# Substitutions in a minibinder against an SMI1/KNR4 family protein

The target is an SMI1/KNR4 family protein from Yersiniaceae, or possibly one domain of it. Its site spans helices, strands and loops, mixing hydrophobic patches with charged side chains.

Target sequence: MNTENKKLSTLIGKIHTIAKSRLAAGYEDRNGINEHQVTPCHHALTLLGGDDFAESYLPFLRNVNGFDLNGVRLFGYFDDKGDERDLRKQLADLKAFPELFPDAFNDWVLIGETDTDILIFNKKNGSYENRDRIGLDRLNESYDDIVGLLISLMPLIE

Starting binder, 64 residues: MVTLEEFAKRFPPIVRFNLSMRLRRDDPELFERLINGELTEEEVDRLAQEEKEYYEEVYGRKYQ

Predicted complex (target, then binder):
Amino acid sequence: MNTENKKLSTLIGKIHTIAKSRLAAGYEDRNGINEHQVTPCHHALTLLGGDDFAESYLPFLRNVNGFDLNGVRLFGYFDDKGDERDLRKQLADLKAFPELFPDAFNDWVLIGETDTDILIFNKKNGSYENRDRIGLDRLNESYDDIVGLLISLMPLIE
Amino acid sequence: MVTLEEFAKRFPPIVRFNLSMRLRRDDPELFERLINGELTEEEVDRLAQEEKEYYEEVYGRKYQ
């Protein structure tokens, strides 16, 4: 297990701890994807955002299949691709209802949101981005991998 | 009933996007009715007002 996977596992362990502490308030603590989902998930992630996206996001999903805590949400991978928590549902909606989404989303994989921002993987430069929900052309922060993004989100979750 | 095309003509793209994100998260049944053209004029007017208020709140926070 490389150093980035150890950092990722530690951060996700904190996410699980937070989610478990809030089950009585109706929050969910999601397990990682099942072993039978790994191969089809890898293929789906590659189709969504390319090899770099799949390499970075799959380890995250293997540890926690997305989350929704304090209005901070990251999408996951489910057997029903019509599940609103599924990454593929987000892309399908973008394609089906282009009137609802700006053209910039053609270059992005929508991976989540906060109260004030959207979270995307930018296919053109291979980075995760936090963008202003009102001014989508306004980049707040950019990260090389999912670990950097998660670190930035932890203060909002906690 | 208000079709998705009529809905889209009434709102700027950023408002449409933010509303769709909020509905898909908080009220997916209402989102399905929106995309299927099943909302009444009164429902669309209410959603427009709610999103305008949310949009102005978020805008204010960004300039403070």
């Amino acid at each position: 297990m490389n150093t980035e996977n150890k950092k990722l596992s530690t951060l996700i362990g904190k996410i699980h701890t937070i989610a478990k502490s809030r089950l009585a308030a109706g929050y969910e603590d999601r397990n990682g994807i099942n072993e039978h989902q790994v191969t089809p998930c890898h293929h789906a992630l590659t189709l969504l955002g390319g090899d770099d996206f799949a390499e970075s996001y799959l380890p995250f999903l293997r540890n926690v299949n997305g989350f929704d805590l304090n209005g901070v949400r990251l999408f996951g991978y489910f057997d029903d691709k019509g599940d609103e928590r599924d990454l593929r549902k987000q892309l399908a909606d973008l394609k089906a209802f282009p009137e609802l989404f700006p053209d910039a989303f053609n270059d992005w994989v929508l991976i989540g949101e906060t109260d004030t921002d959207i979270l995307i993987f930018n296919k053109k430069n291979g980075s995760y981005e936090n963008r202003d929900r009102i001014g989508l052309d306004r980049l707040n922060e950019s990260y090389d991998d999912i670990v950097g993004l998660l670190i930035s989100l932890m203060p909002l979750i906690e | 009933m208000v079709t998705l095309e009529e809905f889209a003509k009434r709102f700027p793209p950023i408002v449409r996007f933010n509303l769709s994100m909020r509905l898909r998260r908080d009220d997916p049944e209402l989102f399905e009715r929106l995309i299927n053209g099943e909302l009444t004029e009164e429902e669309v007017d209410r959603l427009a007002q709610e999103e305008k208020e949310y949009y102005e709140e978020v805008y204010g926070r960004k300039y403070q």

Every structure and binding effect here is computed, not measured. Substitutions are always in the binder, and each mutant is compared with the parent, the best design so far.

## Met21Gln

Met21, in binder helix 2, rests against target Leu110 and Glu113. Does Met21Gln make this a better binder?

Prediction: No, it is about the same, and the parent stays. Gln21 only grazes target Lys89, Asp93 and Phe101, so the methionine's packing appears dispensable.

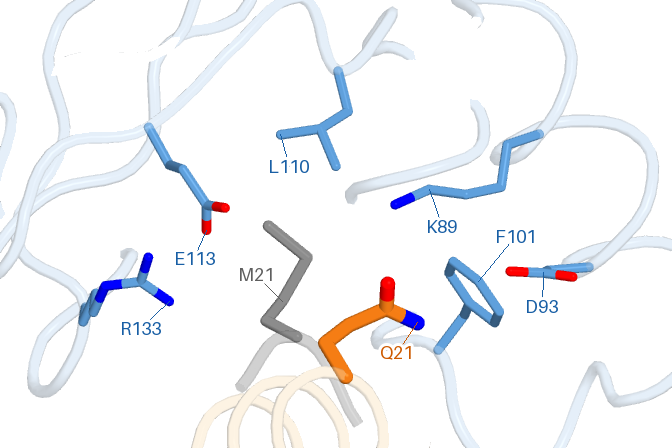
Met21Gln, with the old side chain gray, the new one orange, and target residues including Leu110 and Glu113 blue. Only one of the repeated predictions is pictured each time, with dashes for its possible hydrogen bonds; some don't hold up in repeat predictions, and the text doesn't count them.

## Ile35Tyr + Tyr54Met

Ile35, in binder helix 3, touches target Phe97; Tyr54, in binder helix 4, has no steady partner. Claim: mutant and parent are predicted to bind about equally. True or false?

Prediction: False; the mutant binds worse. It has no reliable modelled placement, so contacts cannot explain the loss.

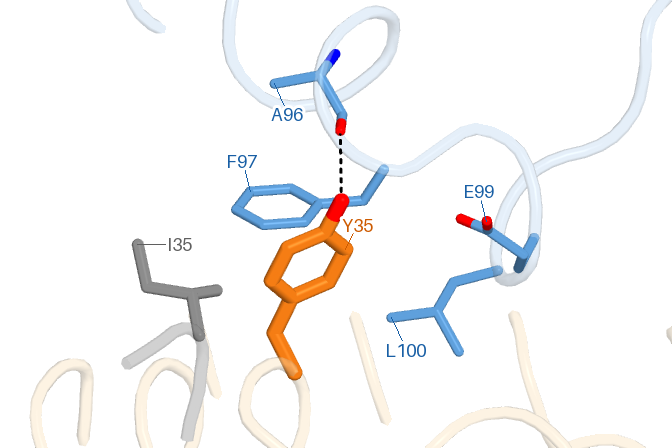
Ile35Tyr beside target Phe97 and Leu100.

## Met21Glu + Phe31Tyr

Binder Met21 meets target Leu110 and Glu113, while Phe31, in binder helix 3, meets target Leu100. Is this mutant predicted to improve on the parent?

Prediction: No, it is a step backward, and its position is uncertain. Glutamate might repel target Glu113, or the added hydroxyl might suit a nonpolar contact poorly.

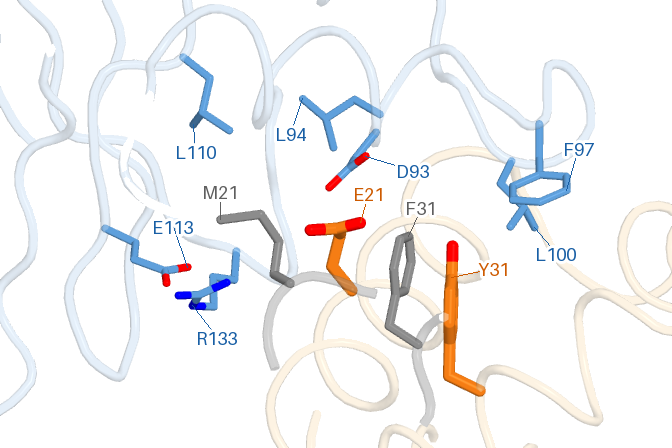
Met21Glu + Phe31Tyr with target Phe97, Leu100, Leu110 and Glu113.

## Ile14Tyr + Phe17Met

In binder helix 2, Ile14 touches target Ile134. Binder Phe17 nestles among target Phe101, Pro102, Phe105 and Ile118, sharing a backbone hydrogen bond with target Leu100. Is the mutant worse at binding?

Prediction: No, they are comparable, and the parent stays. Tyr14 keeps the same partner, while Met17 keeps the backbone bond and most packing, trading target Ile118 for Leu136. A flexible hydrophobic chain can apparently stand in for the ring.

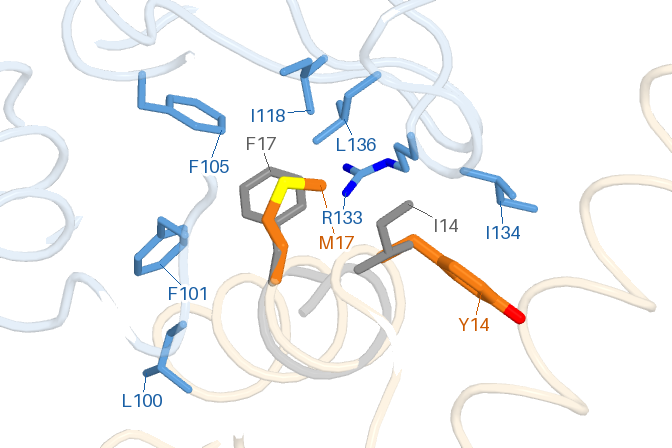
Ile14Tyr + Phe17Met with target Phe101, Phe105, Ile134 and Leu136.

## Arg16Phe + Arg24Asp + Arg25Glu

All three arginines lie in binder helix 2. Arg16 hydrogen-bonds to the target's Glu99 backbone and touches its Leu100. Arg24 bonds to target Gln90 and Asp93, and Arg25 pairs with target Glu113. Any binding penalty?

Prediction: Yes, a penalty, with no dependable bound structure. Acids facing target Asp93 and Glu113 plausibly turn salt bridges into repulsion, though Arg16Phe may contribute.

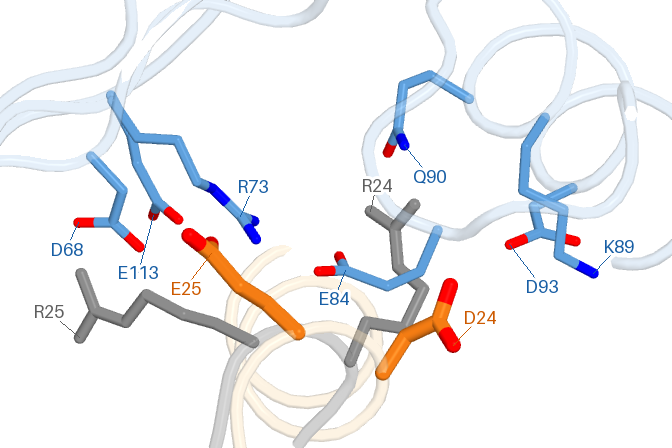
Arg24Asp + Arg25Glu laid onto the parent's pose, near target Gln90, Asp93 and Glu113.

## Phe31Lys + Tyr59His

Binder Phe31 contacts target Leu100, and Tyr59, in binder helix 4, contacts target Ile134. Does this pair make a better binder?

Prediction: Yes, it does, and the mutant becomes the parent. Lys31 forms a salt bridge with target Asp93, despite lying near target Lys89. His59 touches target Thr116, Arg133 and Ile134. Binder Arg24 shifts from target Gln90 and Asp93 toward Phe75 and Glu84. Either substitution could account for the gain.

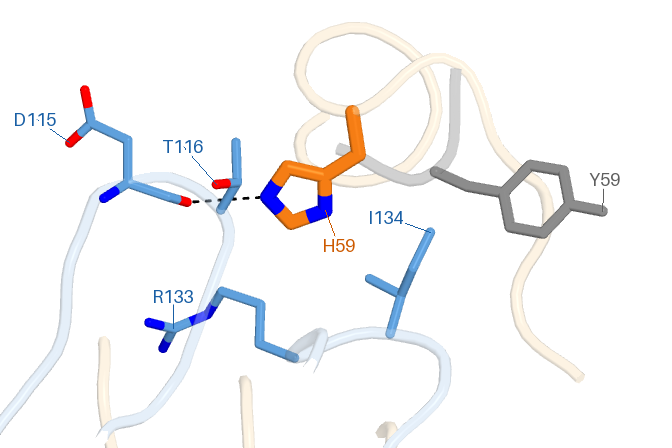
Tyr59His near target Thr116, Arg133 and Ile134, with the old binder laid onto the new pose.

## Tyr55Leu

Tyr55, in binder helix 4, lies against target Arg133 and Ile134. Claim: the leucine mutant is predicted to bind about as well as the parent. True or false?

Prediction: False; it binds better and is carried forward. Leu55 keeps both partners, while binder Arg61 loses a salt bridge to target Asp132 and a like-charge approach to target Arg138. Leucine may fit this loop more comfortably than a ring, although the contacts do not settle it.

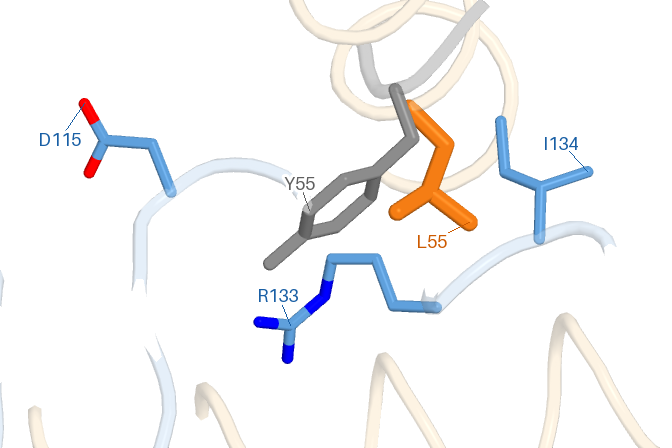
Tyr55Leu with target Asp115, Arg133 and Ile134.

## Phe17Trp + Asn18His

Binder Phe17 occupies the hydrophobic cluster around target Phe105. Its neighbour Asn18 hydrogen-bonds to both the backbone and side chain of target Arg133. Would you expect an improvement on the parent?

Prediction: No, a large step backward. No trustworthy placement emerges, but both replacements are larger and may crowd the site.

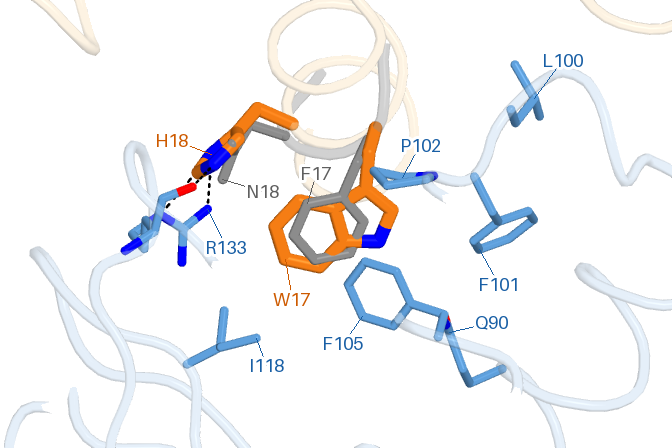
Phe17Trp + Asn18His with target Phe101, Phe105, Ile118 and Arg133.

## Arg24Lys + Ile35Met + Leu55Tyr

Binder Arg24 now hydrogen-bonds to the target backbone at Glu84 and Asp86. Binder Ile35 touches target Phe97, and binder Leu55 touches target Arg133 and Ile134. Is this mutant worse at binding?

Prediction: Yes, far worse, and its bound arrangement is unresolved. Undoing the favorable Tyr55Leu probably contributes, and lysine may not reproduce arginine's hydrogen bonds.

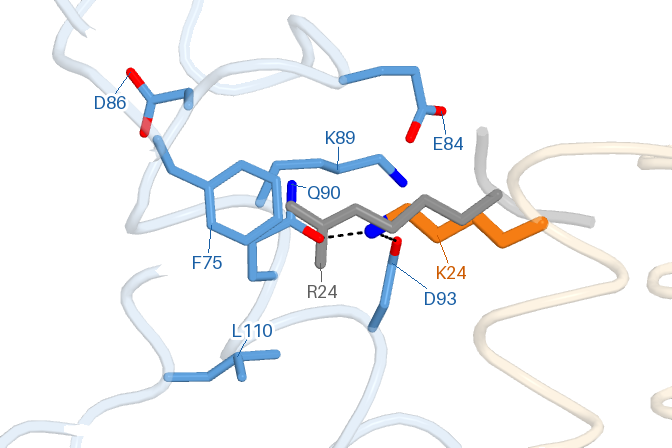
Arg24Lys with target Phe75, Glu84, Asp86 and Lys89.

## Phe11Val + Lys31Phe

Phe11, in a binder loop, has no lasting target contact; binder Lys31 pairs with target Asp93 near target Lys89. Any binding penalty?

Prediction: None; it is a bonus, and this becomes the parent. Phe31 covers target Phe97 and Leu100, and binder Arg24 regains target Gln90 and Asp93. Hydrophobic packing and the restored arginine bonds may explain the gain, though Val11, still without a partner, could act indirectly.

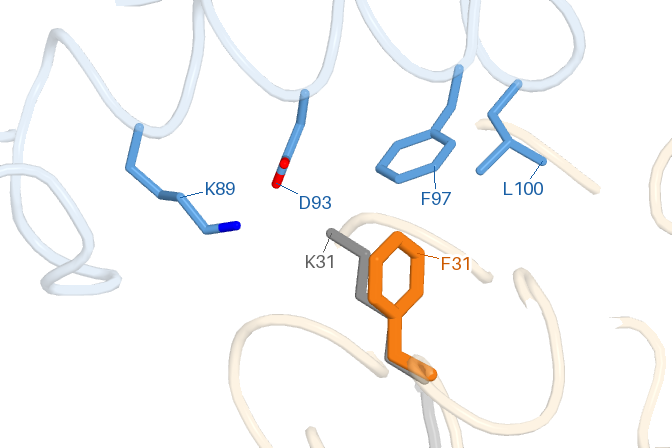
Lys31Phe with target Lys89, Asp93, Phe97 and Leu100.

## Leu4Lys + Leu55Tyr

Leu4, in binder helix 1, sits against target Phe97, Glu99 and Leu100; binder Leu55 meets target Arg133 and Ile134. Do these substitutions make a better binder?

Prediction: No, a far worse one. Lys4 retains only target Glu99, while Tyr55 keeps both partners. Lost hydrophobic packing at position 4 likely adds to the cost of restoring tyrosine.

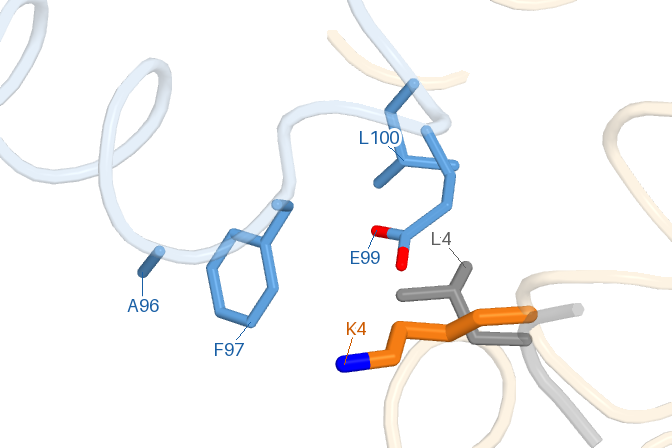
Leu4Lys with target Phe97, Glu99 and Leu100.

## Phe7Ile + Arg24Gln

Phe7, in binder helix 1, touches target Leu100, and binder Arg24 bonds to target Gln90 and Asp93. Claim: predicted binding stays about equal. True or false?

Prediction: False; the mutant binds worse. Ile7 has no steady contact, and neutral Gln24 merely brushes the target, without a salt bridge. Either loss could matter.

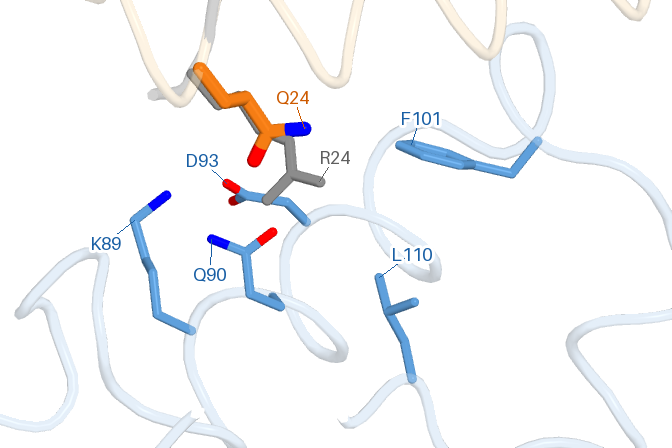
Arg24Gln with target Lys89, Gln90 and Asp93.

## Glu5Arg + Pro12Asp + Tyr63Glu

In the binder, Glu5 of helix 1 and loop residue Pro12 lack steady partners, while loop residue Tyr63 hydrogen-bonds to target Asp132. Is the mutant predicted to be an improvement?

Prediction: Yes, an improvement, and it becomes the parent. None of the new residues steadily touches the target, so the contacts leave this gain unexplained.

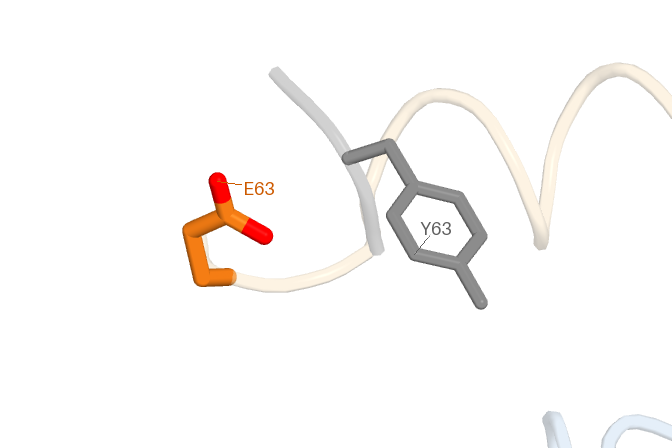
Tyr63Glu, with the old binder laid onto the new pose and no target residue near enough to draw.

## Asn18Asp

Binder Asn18 hydrogen-bonds to the backbone and side chain of target Arg133. Is the aspartate mutant worse at binding?

Prediction: Yes, worse. Asp18 gains a salt bridge to target Arg133 but loses the original hydrogen bonds, and binder Arg25 loses its bridge to target Glu113. The likely reason is that asparagine's amide can donate a hydrogen bond to a backbone carbonyl, which a carboxylate cannot.

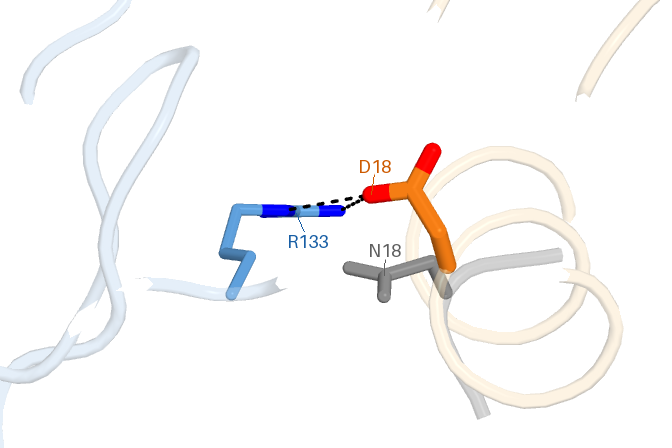
Asn18Asp beside target Arg133.

## Arg24Ser + Leu55Phe

Binder Arg24 engages target Gln90 and Asp93; binder Leu55 rests on target Arg133 and Ile134. Any binding penalty?

Prediction: Yes, a large one. Ser24 hydrogen-bonds to target Lys89 and Asp93, Phe55 keeps only target Ile134, and binder Arg25 leaves target Glu113. The missing salt bridges and the ring at position 55 may both contribute.

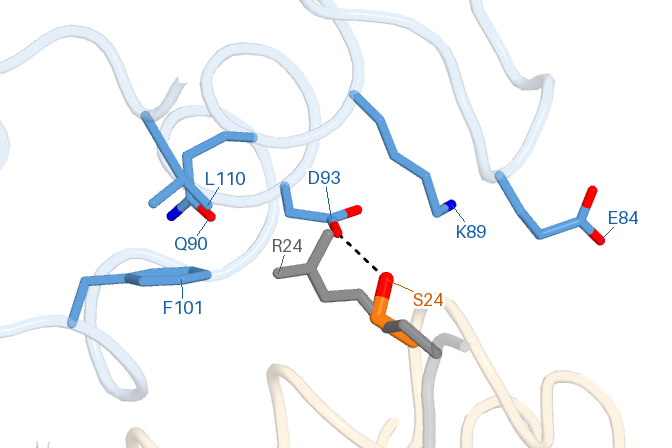
Arg24Ser with target Lys89, Gln90 and Asp93.

## Arg16His + Phe17Asn

Binder Arg16 bonds to the target's Glu99 backbone, and binder Phe17 contacts target Phe101, Pro102, Phe105, Ile118 and Leu136. Does this pair improve the binder?

Prediction: No, it makes it far worse. His16 touches target Leu100 instead. Asn17 bonds to that residue's backbone but keeps only target Pro102 from the cluster. A small polar side chain probably leaves this hydrophobic surface poorly covered, though its effect is not isolated.

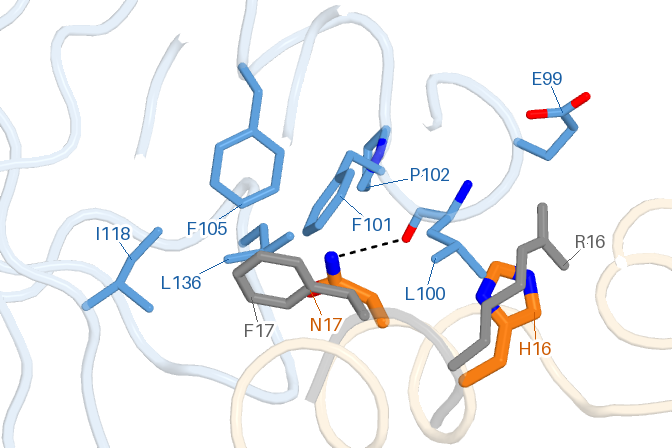
Arg16His + Phe17Asn with target Glu99, Leu100, Pro102 and Phe105.

## Phe17Trp + Ile35Met

Binder Phe17 sits in that same cluster, and binder Ile35 meets target Phe97. Claim: mutant and parent are expected to bind about equally. True or false?

Prediction: False; the mutant binds far worse. Met35 keeps its partner, but Trp17 loses target Phe101 and Leu136 and reaches target Arg133. Both tryptophan mutants fare badly, suggesting excess bulk, although each carries another substitution.

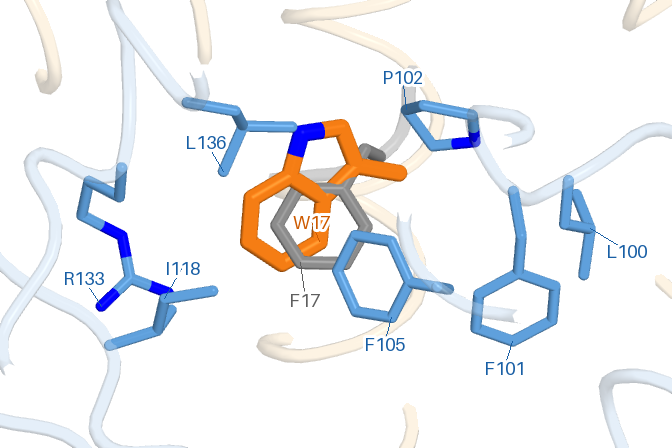
Phe17Trp with target Phe101, Phe105, Arg133 and Leu136.

## The best design and what the target favors

The best design carries Glu5Arg + Phe11Val + Pro12Asp + Tyr55Leu + Tyr59His + Tyr63Glu and is predicted to bind far better than the start.

Final sequence: MVTLREFAKRVDPIVRFNLSMRLRRDDPELFERLINGELTEEEVDRLAQEEKEYLEEVHGRKEQ

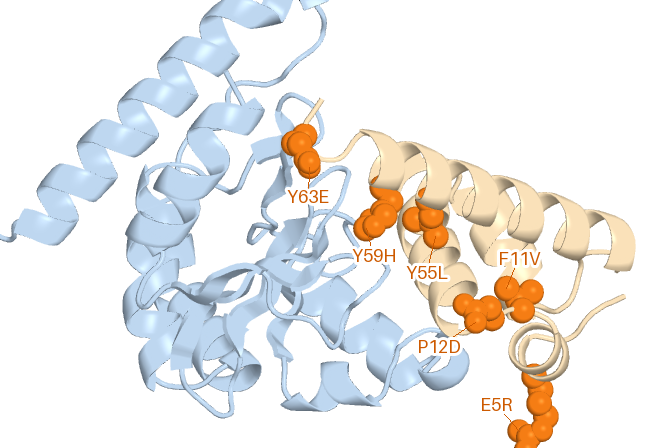
The final complex, with the target pale blue, the binder pale orange and side chains that differ from the start as orange spheres.

The predictions favor an interface centred on binder helix 2: phenylalanine, or perhaps methionine, at 17 in the hydrophobic cluster, asparagine at 18 for target Arg133, and arginines at 24 and 25 facing target Asp93 and Glu113. Hydrophobic residues at binder positions 4, 7, 31 and 35 cover target Phe97 and Leu100, while binder Leu55 and His59 meet target Ile134.

Single substitutions argue most directly against aspartate at binder position 18 and tyrosine at 55. With less certainty, because they come in combinations, the predictions also disfavor tryptophan or asparagine at 17, lysine at 4, phenylalanine at 55, acids at 21 or 25, and replacing the binder's Arg24.